Antibody mutations against a Bacillus MaoC-like protein

The surface this antibody covers on a Bacillus MaoC-like domain-containing protein is made mostly of short helices and loops, with a strand alongside. It mixes aromatic and aliphatic side chains with polar groups and exposed backbone. All structures and binding effects here are computed rather than measured, with each verdict resting on a predicted interface.

The target sequence: MKTIEFIISEADIEAFAHVSGDFNPVHLDQEYAKVHGFPNRISHGLLTMGKVWSVLSSHFLKPNDLPYSYEMKFIAPVFVGDTVTLSINHVGDKWTIKGVCAKKPIINATILIKQ

The starting Fv: VH: QVQLVQSGAEVKKPGSSVKVSCKASGGNLKYLALGWVRQAPGQGLEWVGSVSIKYGHTNYARKFQGRVTITADKSSNIAYMELTSLRFEDTAVYYCARPEFGYNYEIGLDYSYFSDVWGQGTTVTVSS VL: QSALTQPPSASGSPGQSVTISCTGTYNDVFGYGYVSWYQQHAGKVPKLMIFEVSKRPSGVPDRFSGSKSGNTASLTVSGLQAEDEADYYCSSPAGGPNTLVFGGGTKLTVL

The two are predicted to dock like this:
């Protein structure tokens, strides 16, 4: 088992809004998020998936490793400025990733990778 | 709160174009988005497209791609919907409306629905 | 052809309950599992009655309720009143930001 962290920054949210075309203020405007029941701006789910992939691939994978499935269960919102801690384990092709923020579960992911 | 005021009624010939405006005022207009919905006489609601006022990002219903252009002037908070190559079946009331946005964390995606903030509608009549 | 199918009409007497269905034309057509419902009186702009399947905006009476089972969403109007006579539309997200699809609409008549 290995652990690694990442943060969802304001710059990440703004860049992903432009890439995805998703300018919904729940991600961009702190007051709008609060009015809608969230303590802060929320990461796009696909941005969180991209961060998990970036961390996994850069730290644990080789150029010839071939991903062929990626599933994520979203347990709780990820907010701007949150530190996400990943616990990573694999058996054969199956990589299991658990993400927590302040020790609360936020995501579970399964990635199938041929090595 | 936010109010939407649309341009006046238009009578157009087939094959021409129409450009309908929607001006937003009042309330908090930061990150404003506007959607366009039409309703032909005796018919249902039909989503046409949307624009993010600040960023100019647009989405169009597939039925209208190639004929519709939605633009925004962020300095004045005006959105425009232009429909070209008009046909008799384009006769309708064209509404602009403000969406509300939520987030479904179980699937990691946001979604929208229309609030009660609608323009008064603009009647476009296509006749020869 | 609409991705959301509604009956063209529904009717009930005052005090009764009426349920209006909204069925996806394709399997799993409801975007993110969500549906909203709009009421439109003749000559008026639509009004949001239900969002997120079953939530009511402030000011909408609790006799309006929503549910979903499988590929069918339902709007139920209980304690039917004369002012409930209107057209009702279901709607679902169309997959992208600020995109929507509407059902064909149901004319509710109060007898």
């Amino acid at each position: 088992m290995k652990t690694i962290e990442f943060i969802i920054s304001e710059a990440d949210i703004e860049a992903f809004a432009h890439v995805s075309g998703d300018f919904n203020p729940v991600h961009l405007d702190q007051e709008y998020a609060k009015v809608h029941g969230f303590p802060n701006r929320i990461s796009h789910g696909l941005l969180t998936m991209g961060k998990v992939w970036s961390v996994l691939s850069s730290h644990f994978l080789k150029p010839n490793d071939l991903p062929y499935s990626y599933e994520m269960k979203f347990i709780a919102p990820v907010f701007v400025g949150d530190t996400v801690t990943l616990s990573i384990n694999h058996v054969g092709d199956k990589w299991t990733i658990k993400g927590v923020c302040a020790k609360k579960p936020i995501i579970n992911a399964t990635i199938l990778i041929k090595q | 709160q936010v109010q939407l005021v649309q341009s006046g009624a238009e009578v157009k010939k087939p094959g021409s174009s129409v450009k309908v405006s929607c001006k937003a005022s009042g309330g908090n207009l930061k990150y404003l988005a506007l959607g366009w919905v039409r309703q032909a006489p005796g018919q249902g609601l039909e989503w046409v497209g949307s624009v993010s006022i600040k960023y100019g990002h647009t989405n169009y219903a597939r039925k209208f791609q190639g004929r519709v252009t939605i633009t925004a002037d962020k300095s004045s908070n005006i959105a425009y919907m232009e429909l070209t190559s008009l046909r008799f079946e384009d006769t309708a009331v064209y509404y602009c409306a403000r969406p509300e946005f939520g987030y479904n964390y179980e699937i990691g995606l946001d979604y929208s629905y229309f609030s009660d903030v609608w323009g008064q509608g603009t009647t476009v009549t296509v006749s020869s | 052809q609409s991705a959301l199918t509604q009956p063209p009409s529904a009717s009930g007497s005052p005090g009764q309950s009426v349920t209006i269905s909204c069925t996806g034309t394709y399997n799993d057509v409801f975007g993110y599992g969500y549906v909203s419902w709009y009421q439109q009186h003749a000559g008026k702009v639509p009004k949001l009655m239900i969002f997120e399947v079953s939530k009511r905006p402030s000011g909408v009476p609790d006799r309006f309720s929503g549910s979903k089972s499988g590929n069918t969403a339902s709007l139920t109007v209980s304690g039917l009143q004369a002012e409930d006579e209107a057209d009702y539309y279901c709607s679902s997200p169309a997959g992208g930001p600020n995109t929507l699809v509407f059902g064909g609409g149901t004319k509710l008549t109060v007898l």

Numbering runs sequentially along each chain. Antibody residues carry a VH or VL label, and unlabelled residues belong to the target. Each variant is made from the running best, initially the starting Fv, and compared with it.

1. VH F101H changes a CDR-H3 phenylalanine that rests against N24, P25 and Y32 and hydrogen-bonds to Y32 through its backbone. Predicted affinity holds steady, and the starting Fv stays in place. Histidine keeps all these contacts, suggesting that a more polar flat ring serves about as well.

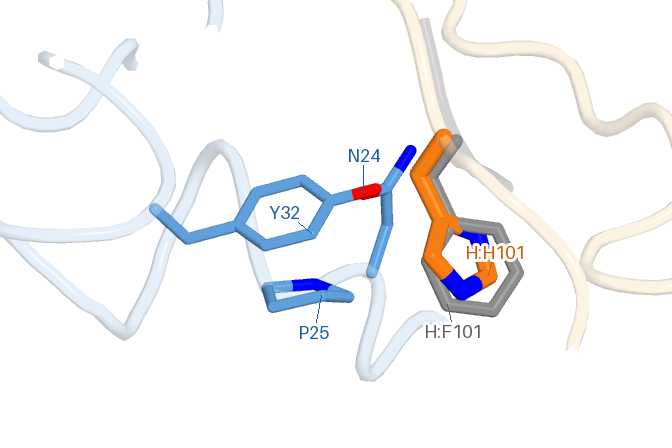
VH F101H beside N24, P25 and Y32, with the old side chain in gray, the new one in orange and target residues in blue. In every panel, a dashed line is a polar contact in that particular model; the text counts only contacts that most of the models share.

2. VH Y105L replaces a CDR-H3 tyrosine lying across I75, A76 and P77. The modelled interaction gets stronger, making this the running best. Leucine keeps A76 and P77 but leaves I75, and VH Y103 loses a hydrogen bond to the S43 backbone. Those losses do not explain the gain, though a compact aliphatic side chain may fit this nonpolar patch more comfortably.

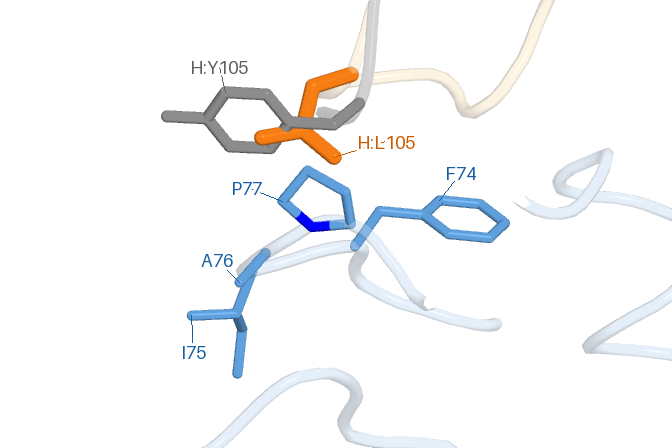
VH Y105L with F74, I75, A76 and P77.

3. VH S52N and VH I107V alter a CDR-H2 serine that grazes F23 and a CDR-H3 isoleucine that grazes F74. Predicted affinity falls, so both are discarded. The new residues make the same faint contacts, leaving it unclear why the pair does worse or which mutation is responsible.

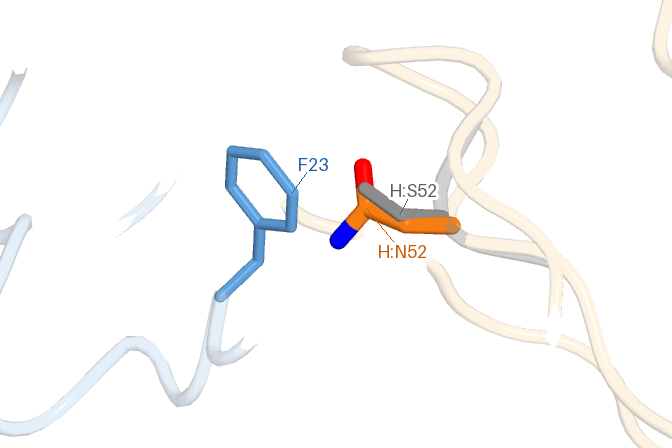
VH S52N near F23.

4. VH I107L comes with VH D110S. The isoleucine brushes F74, while the CDR-H3 aspartate packs and hydrogen-bonds with N24 and H27, close to the negative charge of D22. The modelled interface improves, and both mutations join the running best. Leucine still only brushes F74, whereas serine retains N24 and hydrogen-bonds to D22. Relief of charge repulsion is a plausible reason, but neither mutation is tested alone.

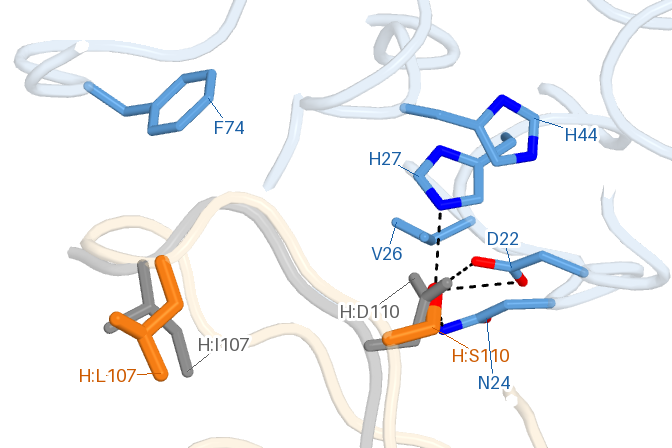
VH D110S and VH I107L with D22, N24, H27 and F74.

5. VH L109M swaps a CDR-H3 leucine that has no consistent contact with the target. Predicted affinity is essentially unchanged, and leucine stays. Methionine finds no steady partner either, which probably explains the indifference.

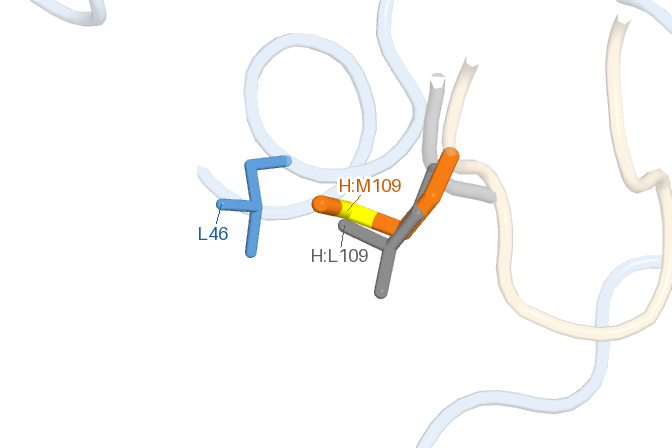
VH L109M near L46.

6. VH L105W puts tryptophan where leucine sits against A76 and P77. The modelled interaction weakens, and the mutation is dropped. Tryptophan keeps both contacts and adds F38 and I75, so touching more of the target is not enough. Its rigid bulk may be awkward for the loop to accommodate.

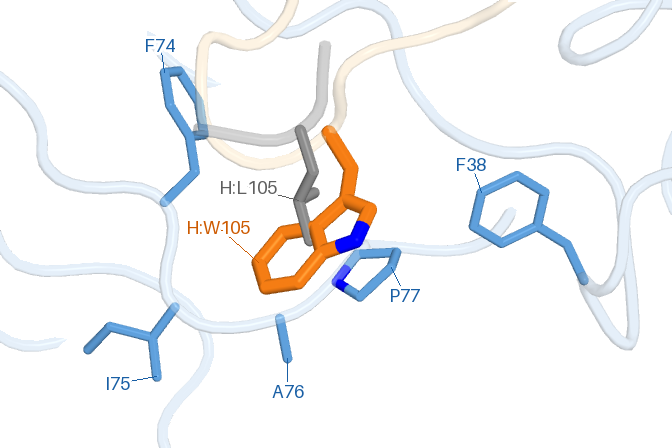
VH L105W with F38, F74, I75, A76 and P77.

7. VH G108E adds a side chain to a CDR-H3 glycine whose backbone hydrogen-bonds to that of G45. The modelled interface deteriorates sharply, so glycine remains. Glutamate presses against G45 and F74 without that bond, and VH L105 trades A76 for F38. The close backbone approach probably leaves little room for a side chain, especially a charged one.

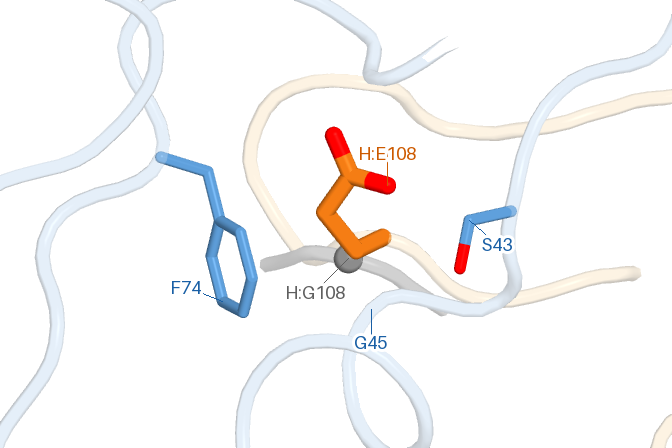
VH G108E with S43, G45 and F74.

8. VH Y103G and VH E106D, both in CDR-H3, remove a tyrosine nestled against H27 and I42 and shorten a glutamate that skims F74. Predicted affinity falls steeply, and neither is kept. The antibody can no longer be placed on the target with confidence. Losing the ring seems the likelier cause, although the two effects cannot be separated.

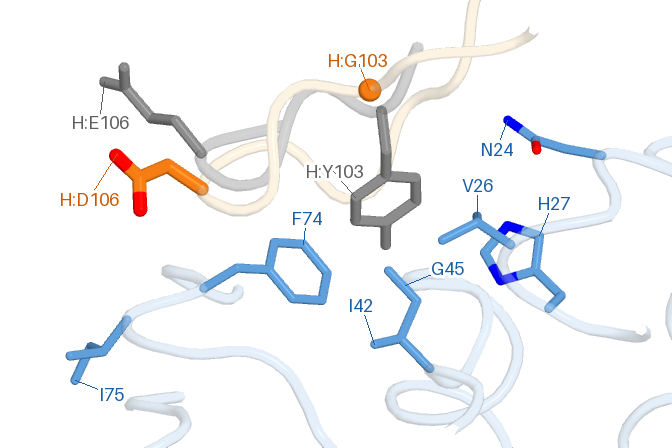
VH Y103G and VH E106D with H27, I42, G45 and F74.

9. VH Y103H gives that same position, against H27 and I42, a smaller ring. The modelled interaction gets weaker, and tyrosine is retained. Histidine holds I42 but loses H27, while VH Y31 comes away from P25. Tyrosine's size may be needed to span this site.

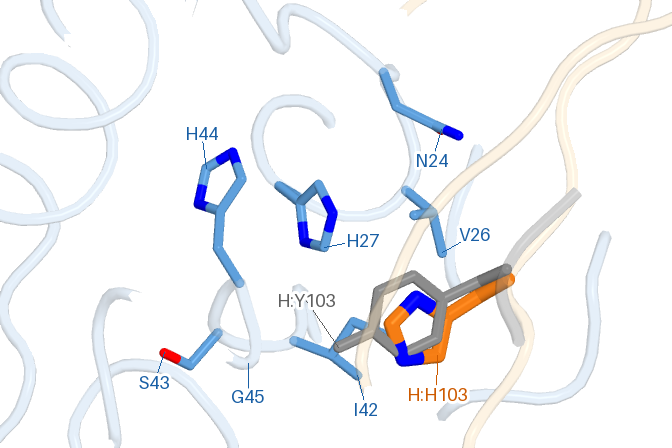
VH Y103H with H27, I42, S43 and G45.

10. VH L105W is paired with VH S110Q, replacing the leucine on A76 and P77 and the serine that hydrogen-bonds to D22 and N24. Predicted affinity drops a long way, and the running best stands. Tryptophan spreads onto F38, F74 and I75, and glutamine preserves the serine's bonds, but VH G108 loses its backbone bond to G45. Since tryptophan alone costs less, glutamine probably adds to the damage, perhaps by displacing the loop.

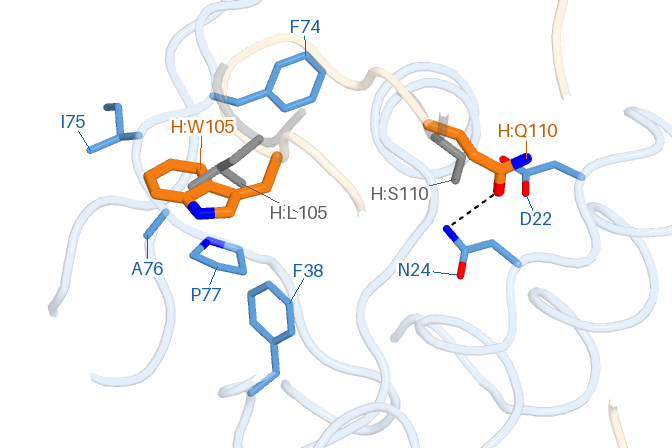
VH L105W and VH S110Q with D22, N24, F38, F74, I75, A76 and P77.

11. VH G102F and VH S110G change a CDR-H3 glycine whose backbone bonds to N24 and the serine bonded to D22 and N24. The modelled interface deteriorates badly, so both are set aside. Phenylalanine keeps the backbone bond without adding packing, and the new glycine makes only glancing contact with D22 and N24. The missing hydroxyl, the added bulk or both could be responsible.

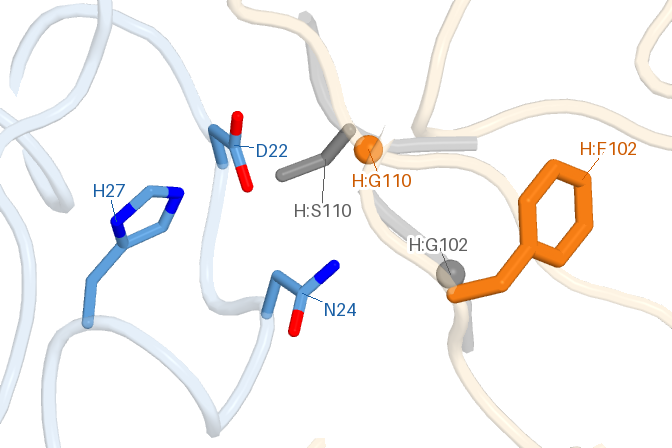
VH S110G and VH G102F with D22, N24 and H27.

12. VH S110V exchanges the serine bonded to D22 and N24 for a small nonpolar residue. Predicted affinity falls, and serine stays. Valine sits against D22, N24 and H27 but makes no hydrogen bonds to them, suggesting that packing cannot substitute for a polar partner here.

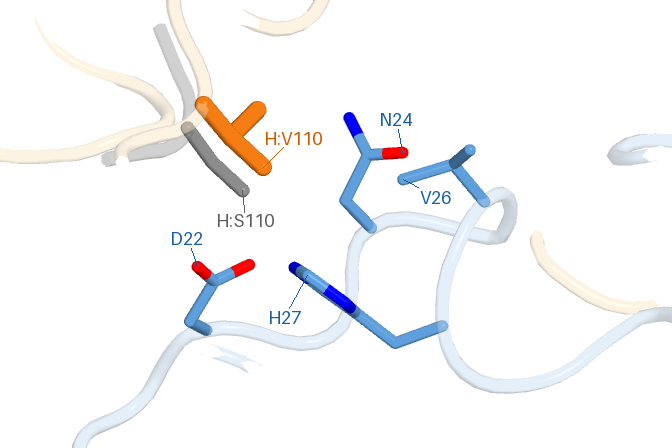
VH S110V with D22, N24, V26 and H27.

13. VH L105Y restores the original tyrosine in place of the leucine on A76 and P77. The modelled interaction weakens, so leucine is kept. Tyrosine regains I75, yet as with tryptophan the wider contact brings no benefit, again pointing to fit over size.

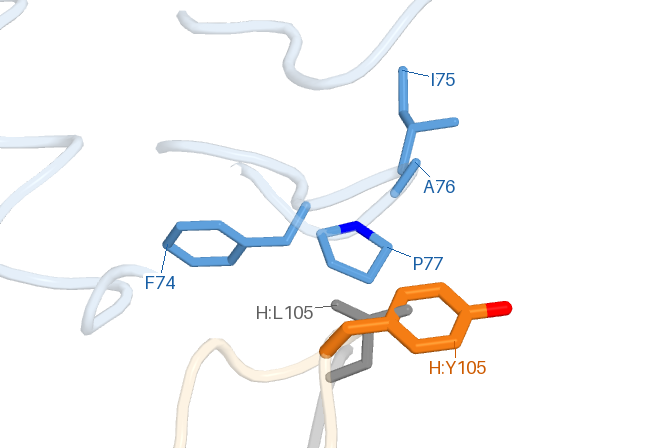
VH L105Y with F74, I75, A76 and P77.

14. VH L105R offers A76 and P77 a long, positively charged side chain instead of leucine. The modelled interface deteriorates, and arginine is not adopted. It only skims F38, F74 and P77, and VH Y31 loses P25. This nonpolar patch probably gives the charge little to pair with.

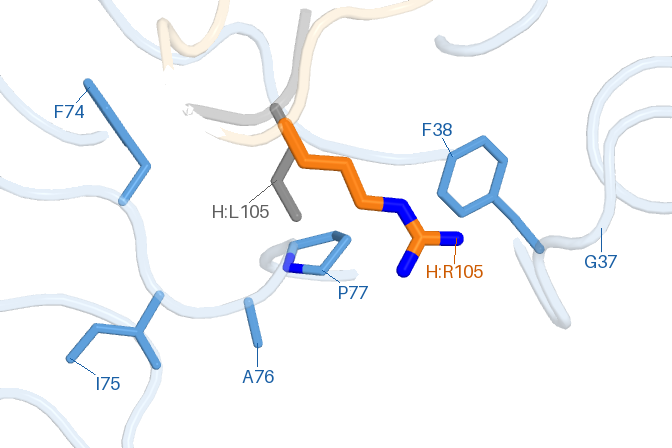
VH L105R with F38, F74, A76 and P77.

15. VH F101M replaces the ring resting on N24 and P25 with a flexible chain. There is a large fall in predicted affinity, and phenylalanine remains. No reliable binding arrangement emerges. Given that histidine is tolerated in the starting Fv, a flat ring may matter more here than hydrophobicity.

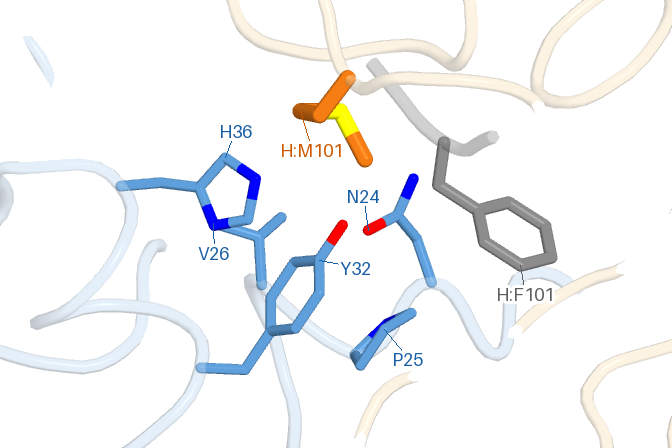
VH F101M with N24, P25, Y32 and H36.

16. VH P99K changes a proline at the base of CDR-H3 that makes no lasting target contact. Predicted affinity rises, and this becomes the running best. Lysine makes no steady contact either, but elsewhere VH K30 forms a salt bridge with D29, VH L109 settles on L46, and VL N98 hydrogen-bonds to the G21 backbone. The effect appears indirect, perhaps because removing proline's constraint lets the loops reseat.

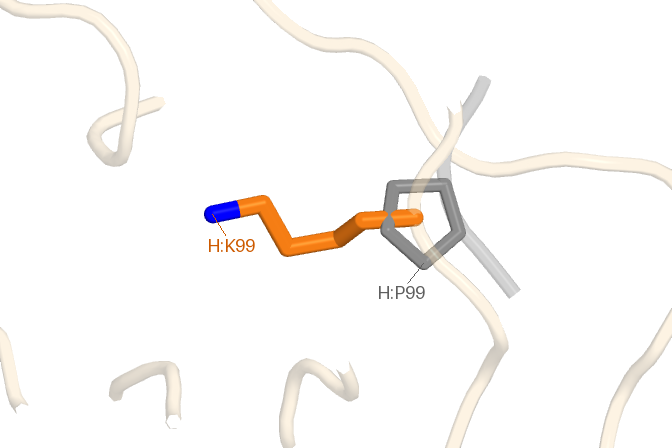
VH P99K, with no target residue near enough to be drawn.

17. VH L105Y is combined with VL N98S, changing the leucine on A76 and P77 and the CDR-L3 asparagine bonded to the G21 backbone. The modelled interaction gets weaker, and neither is carried forward. Tyrosine keeps the leucine's contacts, serine merely brushes G21, and VH L109 loses L46. Tyrosine is already unfavorable alone in variant 13, so the cost of the lost hydrogen bond is uncertain.

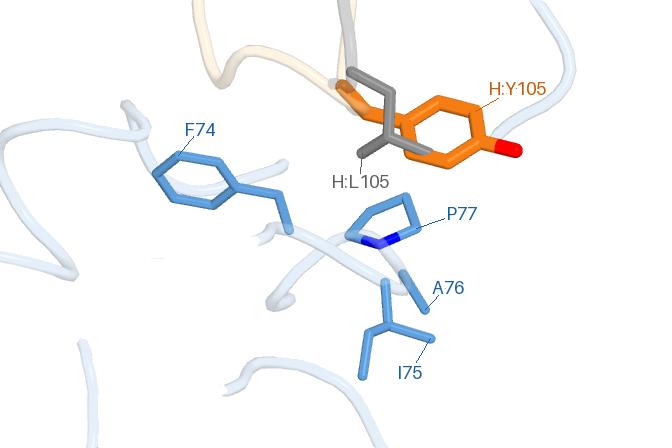
VH L105Y with F74, I75, A76 and P77.

The overall best is variant 16, carrying VH P99K, VH Y105L, VH I107L and VH D110S. Its modelled interaction is far stronger than the starting Fv's, and its interface is predicted with confidence.

The final sequence: VH: QVQLVQSGAEVKKPGSSVKVSCKASGGNLKYLALGWVRQAPGQGLEWVGSVSIKYGHTNYARKFQGRVTITADKSSNIAYMELTSLRFEDTAVYYCARKEFGYNLELGLSYSYFSDVWGQGTTVTVSS VL: QSALTQPPSASGSPGQSVTISCTGTYNDVFGYGYVSWYQQHAGKVPKLMIFEVSKRPSGVPDRFSGSKSGNTASLTVSGLQAEDEADYYCSSPAGGPNTLVFGGGTKLTVL

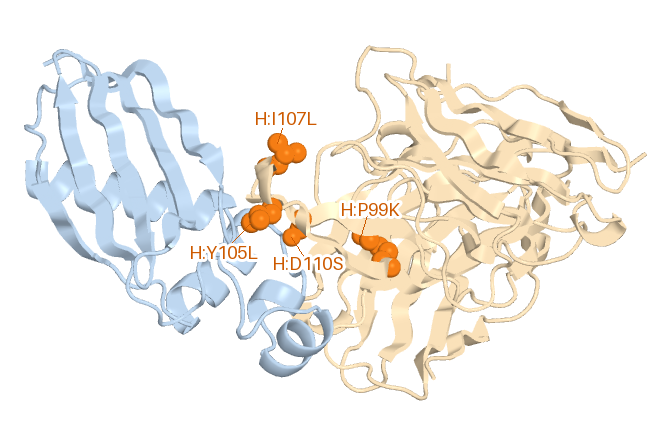
The final complex, with the target in pale blue, the antibody in pale orange and the side chains that differ from the start as orange spheres.

Against this target, the predictions favor an interface carried mainly by CDR-H3. They favor a flat ring at VH 101 over N24 and P25, tyrosine at VH 103 against H27 and I42, and leucine at VH 105 on A76 and P77. Glycine at VH 108 suits the backbone pairing with G45, and a small, neutral hydrogen-bonding residue at VH 110 suits D22, N24 and H27. Lysine is preferred to proline at VH 99, apparently for its effect on other contacts.

Around that core, VH Y31, VH Y55 and VH H57 cover the stretch from H18 to D29, though they are never varied. VH K30 and VL N98 add polar contacts at D29 and G21.

The predictions argue against bulky aromatics or arginine at VH 105, methionine at VH 101, a smaller residue at VH 103, glutamate at VH 108 and valine at VH 110. More tentatively, they also discourage placing a negative charge beside D22.